Pairing a minibinder with coproporphyrinogen III oxidase

Exposed strand edges pose a two-part chemical problem: their backbone amides and carbonyls need hydrogen-bond partners, while the greasy side chains beside them need nonpolar cover. Such is the site on this target, coproporphyrinogen III oxidase from Paenibacillus, and the binder is a 66-residue miniprotein. Nothing here has been measured, as a model computes every structure and every effect on binding.

Target sequence: MIHKSGLTTENYATLEDEFIVYIYDSLRWLDTWNPSTGMRCSGLNNYGITVIEEQDVLLKFYQLIRAWMDLFSHATDPIVLTGNYCFDGEEQKGYYEKLVYNKLELINELHKLANMAKYAEINGRCIVHFGI

Starting binder: DPEVELIFPDGAVITVPASQARPLGKSEEFYEFLDRQEFPVTLRLPDGSEREMLLFLSETKAQRRR

Folding the sequences together gives this model.
Amino acid sequence: MIHKSGLTTENYATLEDEFIVYIYDSLRWLDTWNPSTGMRCSGLNNYGITVIEEQDVLLKFYQLIRAWMDLFSHATDPIVLTGNYCFDGEEQKGYYEKLVYNKLELINELHKLANMAKYAEINGRCIVHFGI
Amino acid sequence: DPEVELIFPDGAVITVPASQARPLGKSEEFYEFLDRQEFPVTLRLPDGSEREMLLFLSETKAQRRR
């Protein structure tokens, strides 16, 4: 269904789990923390909330998202990515998930996230990730 | 289980268990709520300290099931 009510400057961004998994290793380069345990983390916390708050970390997050945007700008539309390996027990064979995204929609959402990171870095705010 | 609070400028408060990073209610209703809010939002941590923050959300497979 088509709903374009999100034309305002958004203060939140949403990405799909499979896409986050696709870029997950690069996110591990960020030094984050988990407010439920008080512990430092590498990247996104699989079991809870992740806080990205130090200015140098927010800048790095901005740069990482910008790098992914630059990479995807070279992609076809739709963007087709090879996801995780899966094994189908009924057919006794493996396959890789095929991730298919509208190019403009994905890049626009990444752009929102990058702008949020830059805003947070400049203004002394944080980004909080809600994960699975 | 420690909890965090999202305190919105209009006074609305969402309480989230810090070990379960799921918004309350259904995802469509939550996004409609967020679309009406102004940001940044106050995050209150279990120790009582506060931050102003922006939200980065991921959609679980359960919420995206076709």

The binder's fourth strand lies between two target segments, making backbone hydrogen bonds to C126, V128 and F130 on one side and A13, L15 and D17 on the other. Every edit is to the binder. Each mutant is built on and compared with the reference, the best design so far, which is initially the starting binder.

Predicted affinity after F39→Q stands below that of the reference. The loop phenylalanine rests against target N11 and Y12. Glutamine stays with N11 and hydrogen-bonds to its backbone, but leaves Y12. The new polar bond may be poor compensation for a ring, although contacts also disappear elsewhere, including binder Y31 against target Y12.

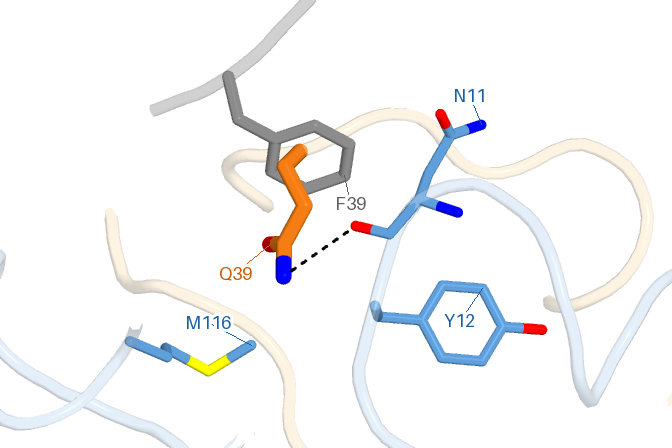
F39→Q beside target N11, Y12 and M116, with the old side chain gray, the new one orange and target residues blue. The close-ups each come from a single predicted structure, whose polar contacts are dashed; a bond that most other predictions lack is treated as absent in the text.

The way I read the prediction, V4→I is a non-event for binding. Both side chains touch target I49 from the first strand, so the extra carbon finds no new partner. Binder F39 also loses touch with target Y12 here, which suggests that this contact alone is dispensable.

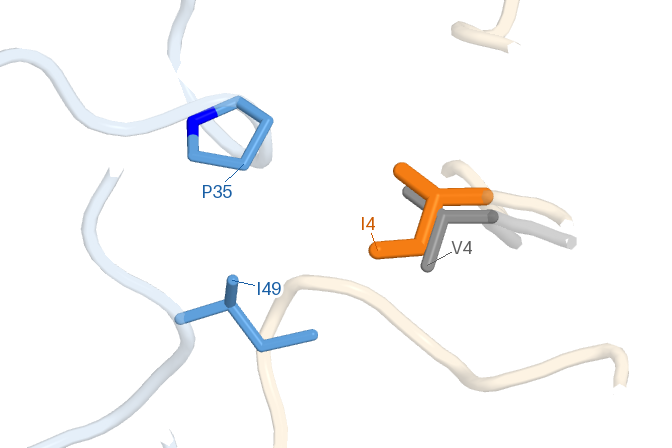
V4→I with target P35 and I49.

Relative to the reference, F56→D is expected to bind far worse. F56, on the fourth strand, sits among target L15, I20, L44, F61, L113 and H129. With aspartate the model cannot place the binder reliably. The likely reason is that a short, charged side chain leaves this largely hydrophobic pocket unfilled and is costly to strip of water.

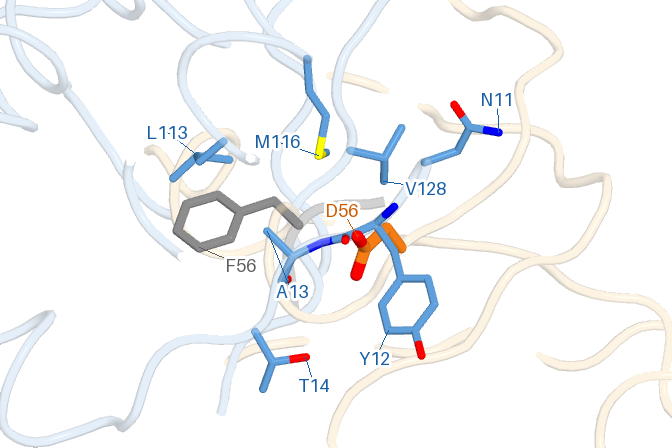
F56→D, laid onto the earlier pose, with target A13, L113, M116 and V128.

Between the reference and the A21→S mutant, the model favors neither. In the first helix, alanine only grazes target G48, F130 and G131. The serine mutant adds a backbone hydrogen bond to G131 but sheds a few peripheral contacts. Another small residue appears to be tolerated.

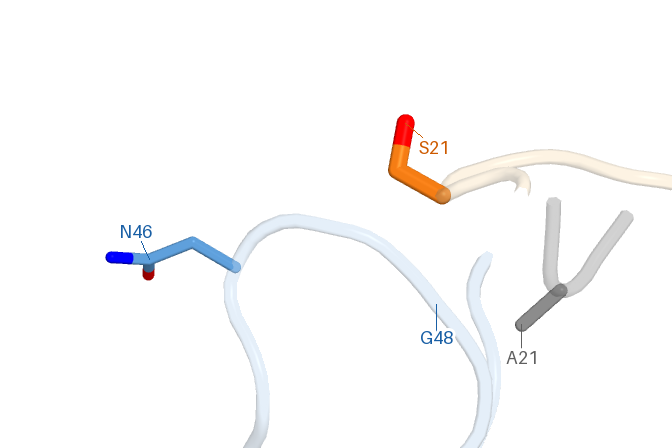
A21→S near target N46 and G48, with the old binder laid onto the new pose.

Introduced together, A18→S/L45→A/R51→E/L55→W leave predicted affinity severely compromised, with no dependable pose. In the reference, A18 meets target S36 and I49, L45 touches target W33, R51 pairs with target E53, and L55 lies against target F130. Charge reversal beside E53 and crowding by tryptophan are plausible causes, but they cannot be separated.

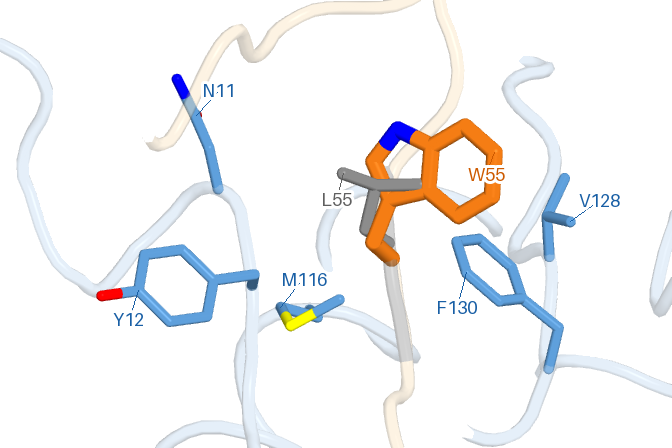
L55→W with target Y12, M116, V128 and F130.

Computed affinity after E52→F/M53→I/L55→V/E59→R falls below that of the reference. All four sit on the fourth strand, and its backbone pairing survives. F52 still touches target R125 but cannot form glutamate's salt bridge. I53 keeps target C126 and V128, V55 adds target Y12, and R59 stays against target T14. These modest changes single out no culprit.

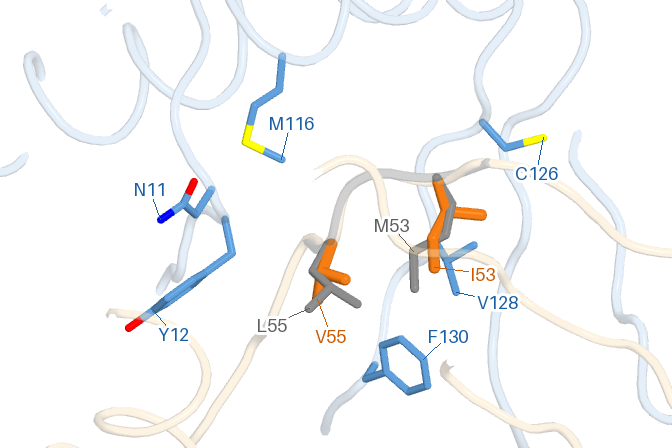
L55→V and M53→I with target Y12, C126, V128 and F130.

As modelled, Y31→T makes little difference to binding. The tyrosine of the second helix leans on target Y12, which threonine hardly reaches. A large ring seems unnecessary here, though a new contact between binder V16 and target I49 may offset its loss.

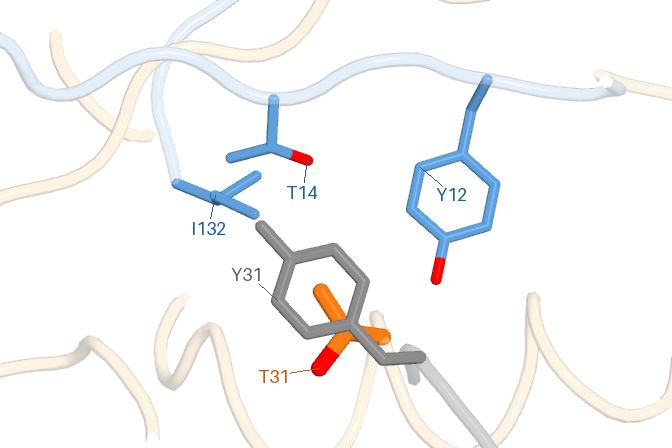
Y31→T with target Y12, T14 and I132.

Relative to the reference, A21→L/L54→T/L55→K/R64→F is predicted to bind much more weakly, and no credible complex emerges. L54 ordinarily covers target M116 and Y119, and L55 covers target F130, so making both polar plausibly undermines the paired strand. Enlarging A21 or replacing R64, which touches target E16, could also contribute.

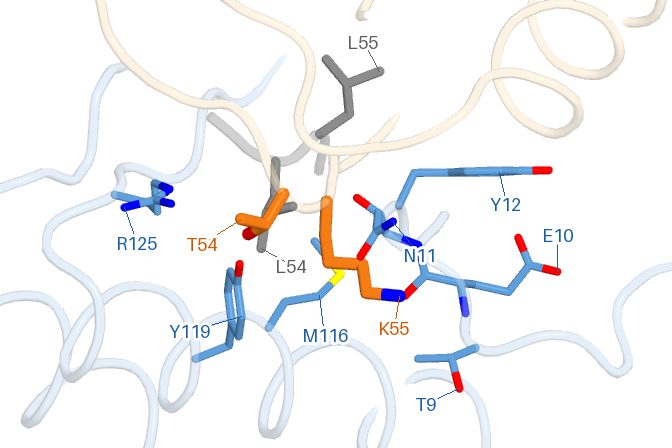
L55→K and L54→T, laid onto the earlier pose, with target N11, Y12, M116 and Y119.

Of the reference and L45→Q/L54→V/L55→E/T60→R, the better predicted binder is the reference, by a wide margin. The pose moves. V54 loses leucine's backbone bonds to target C126 and V128, while E55 takes over the bond to V128 and the contact with target M116, as though the strand had slipped. Q45 hydrogen-bonds to target W33, and R60 makes only glancing contacts. Losing both leucines may be responsible, but that is not isolated.

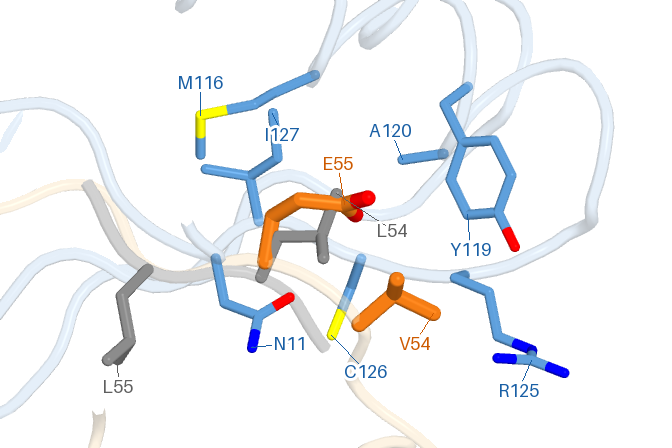
L54→V and L55→E with target M116, Y119, R125 and C126.

Introduced alone, E59→I sharply compromises predicted affinity. Isoleucine retains the contact with target T14 and the backbone bonds to target L15 and D17, and it adds target I132. Yet the binder shifts, pulling A18 away from target S36 and I49. A branched, greasy residue may suit this polar end of the strand poorly.

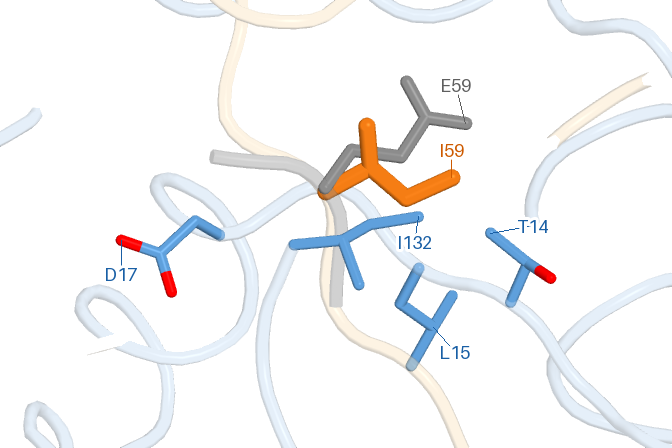
E59→I with target T14, L15, D17 and I132.

Predicted affinity after E59→N stands about level with that of the reference. Asparagine keeps only the backbone bond to target L15, giving up T14 and D17. Beside the isoleucine result, this suggests that polarity or shape matters more here than negative charge or extra contact.

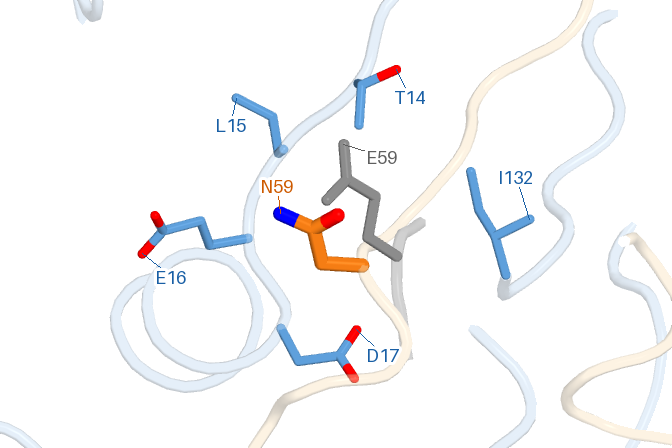
E59→N with target T14, L15, E16, D17 and I132.

By the model's account, P23→A is a gain for binding, and this mutant becomes the reference. Neither residue holds a steady contact with the target, but the neighbors in the first helix rearrange. R22 meets target Y47 and the backbone of target F130, K26 forms a salt bridge with target D17, and A18 releases target S36 and I49. Proline lacks the amide hydrogen that helices use, so removing it may let this helix settle differently.

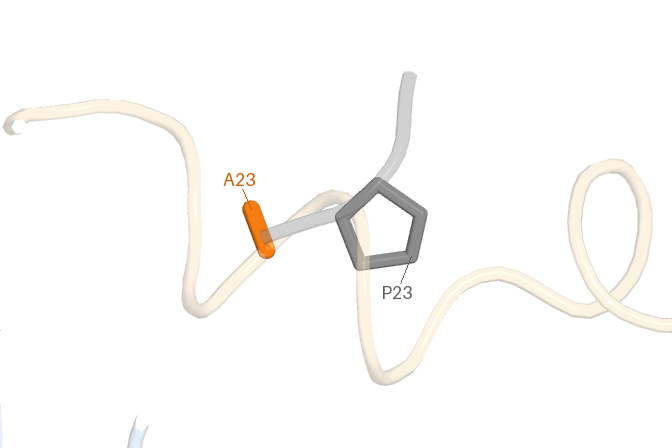
P23→A, with the old binder laid onto the new pose and no target residue near enough to draw.

Relative to the new reference, A21→I is predicted to bind worse. Alanine now nestles against target I49 and F130. Isoleucine touches the same pair, but binder R22 loses its backbone bond to F130. The added bulk may hold the helix away from the surface.

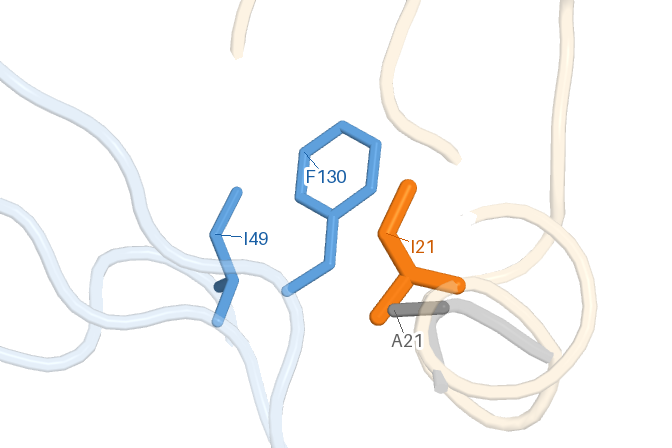
A21→I with target I49 and F130.

Of the reference and the L6→F mutant, the model prefers the reference. Either side chain reaches target F130 from the first strand, and the mutant even gains contacts through binder M53 and L57. The contacts do not explain the decline.

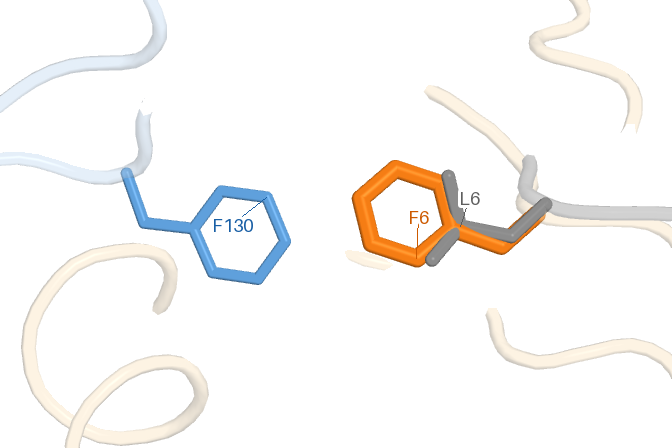
L6→F with target F130.

Introduced together, Y31→H/V41→G/E52→L/M53→F improve predicted affinity, and all four carry forward into the reference. H31 largely withdraws from target Y12 and T14, while position 41 has no steady target contact either way. L52 gives up the salt bridge to target R125 but still lies against it, and F53 replaces methionine on target V128. Binder K26 gains a hydrogen bond to the backbone of target G131. No edit earns individual credit, but the R125 salt bridge appears expendable.

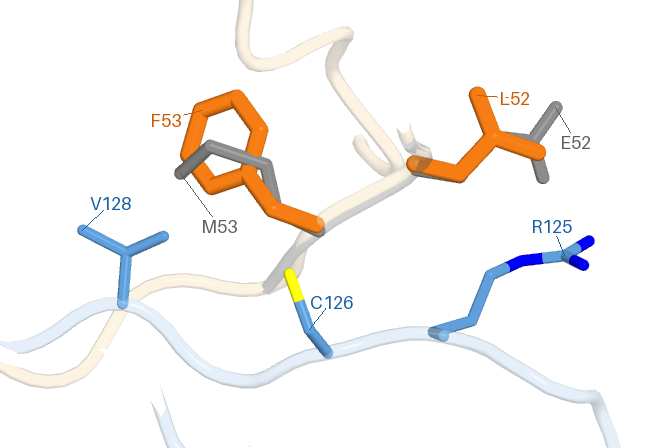
E52→L and M53→F with target R125, C126 and V128.

Computed affinity after A18→I stands below that of the reference. Alanine only brushes the target, whereas isoleucine presses on target S36, G48 and I49. Farther along the same helix, A21, L24 and K26 lose contacts with target G48, F130 and G131, respectively. A local gain seems to unseat the rest of the helix.

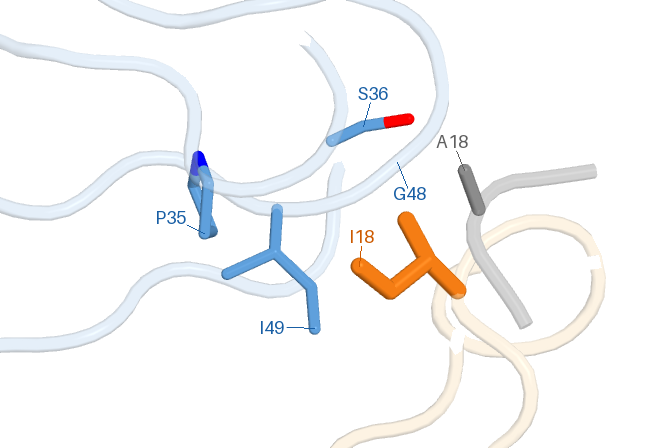
A18→I with target P35, S36, G48 and I49.

In the model, G25→W is a large loss for binding. Glycine skims target F130 and G131, while tryptophan contacts both and hydrogen-bonds to the G131 backbone. However, binder A21 and L24 come off F130. The ring probably acts as a wedge under the first helix.

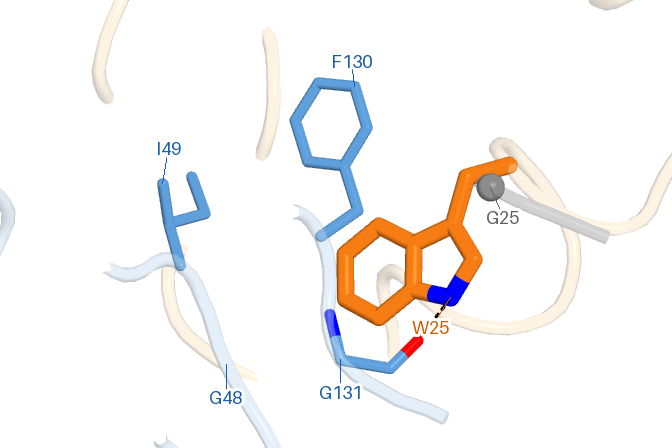
G25→W with target G48, I49, F130 and G131.

Relative to the reference, V4→W/A21→V/K26→S/L52→F is expected to bind far worse. W4 trades target P35 for S36 and I49, and F52 keeps leucine's contacts. V21 no longer holds target G48, I49 or F130, and S26 loses lysine's links to target D17 and G131. Detachment of the first helix is a reasonable explanation, though no edit can be blamed alone.

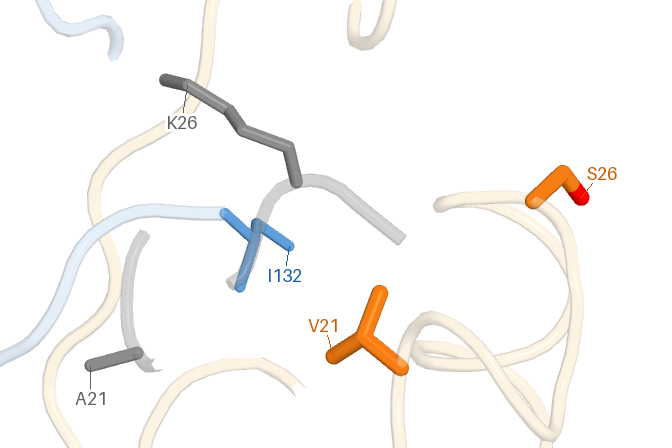
A21→V and K26→S near target I132, with the old binder laid onto the new pose.

Between the reference and L6→H/F56→Q/E59→F/R66→K, the prediction strongly favors the reference, and the mutant finds no reliable pose. Glutamine at 56 again puts a polar group into the hydrophobic pocket. H6 brings polarity to target F130, and F59 cannot reproduce glutamate's side-chain hydrogen bond to target T14. R66 hardly touches the target. The pocket edit is a likely contributor, given the aspartate result.

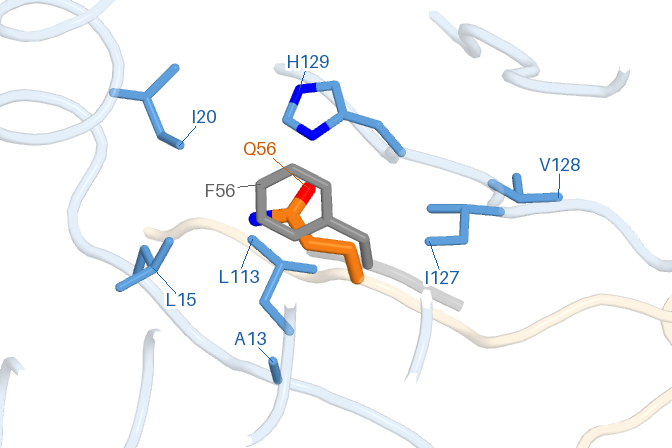
F56→Q with target L15, I20, L113, V128 and H129.

The best design overall carries P23→A/Y31→H/V41→G/E52→L/M53→F. It is predicted to bind far better than the starting binder, with a confidently modelled interface.

Final binder: DPEVELIFPDGAVITVPASQARALGKSEEFHEFLDRQEFPGTLRLPDGSERLFLLFLSETKAQRRR

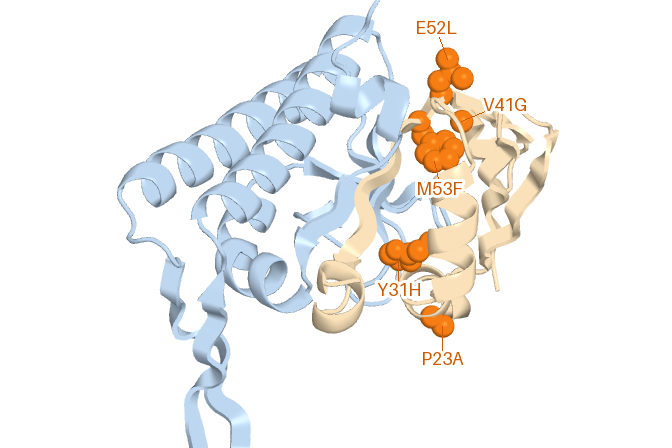
The final complex, with the target pale blue, the binder pale orange and side chains that differ from the start as orange spheres.

For this target, the predictions favor a binder strand that pairs with both flanking backbones and places a large hydrophobic residue, F56, among target L15, I20, F61 and L113. They favor keeping L54 and L55 nonpolar and accept L52 and F53, though that evidence comes from combined edits. Position 59 does best with a polar residue such as glutamate or asparagine, while F39 is preferred to glutamine and L6 to phenylalanine.

In the binder's first helix, the predictions favor small residues at 18, 21 and 25 and alanine over proline at 23, with K26 reaching target D17 and G131. They argue against polar groups in the pocket, isoleucine at 59, and bulk under the helix, where a side chain can gain contacts of its own while costing its neighbors theirs.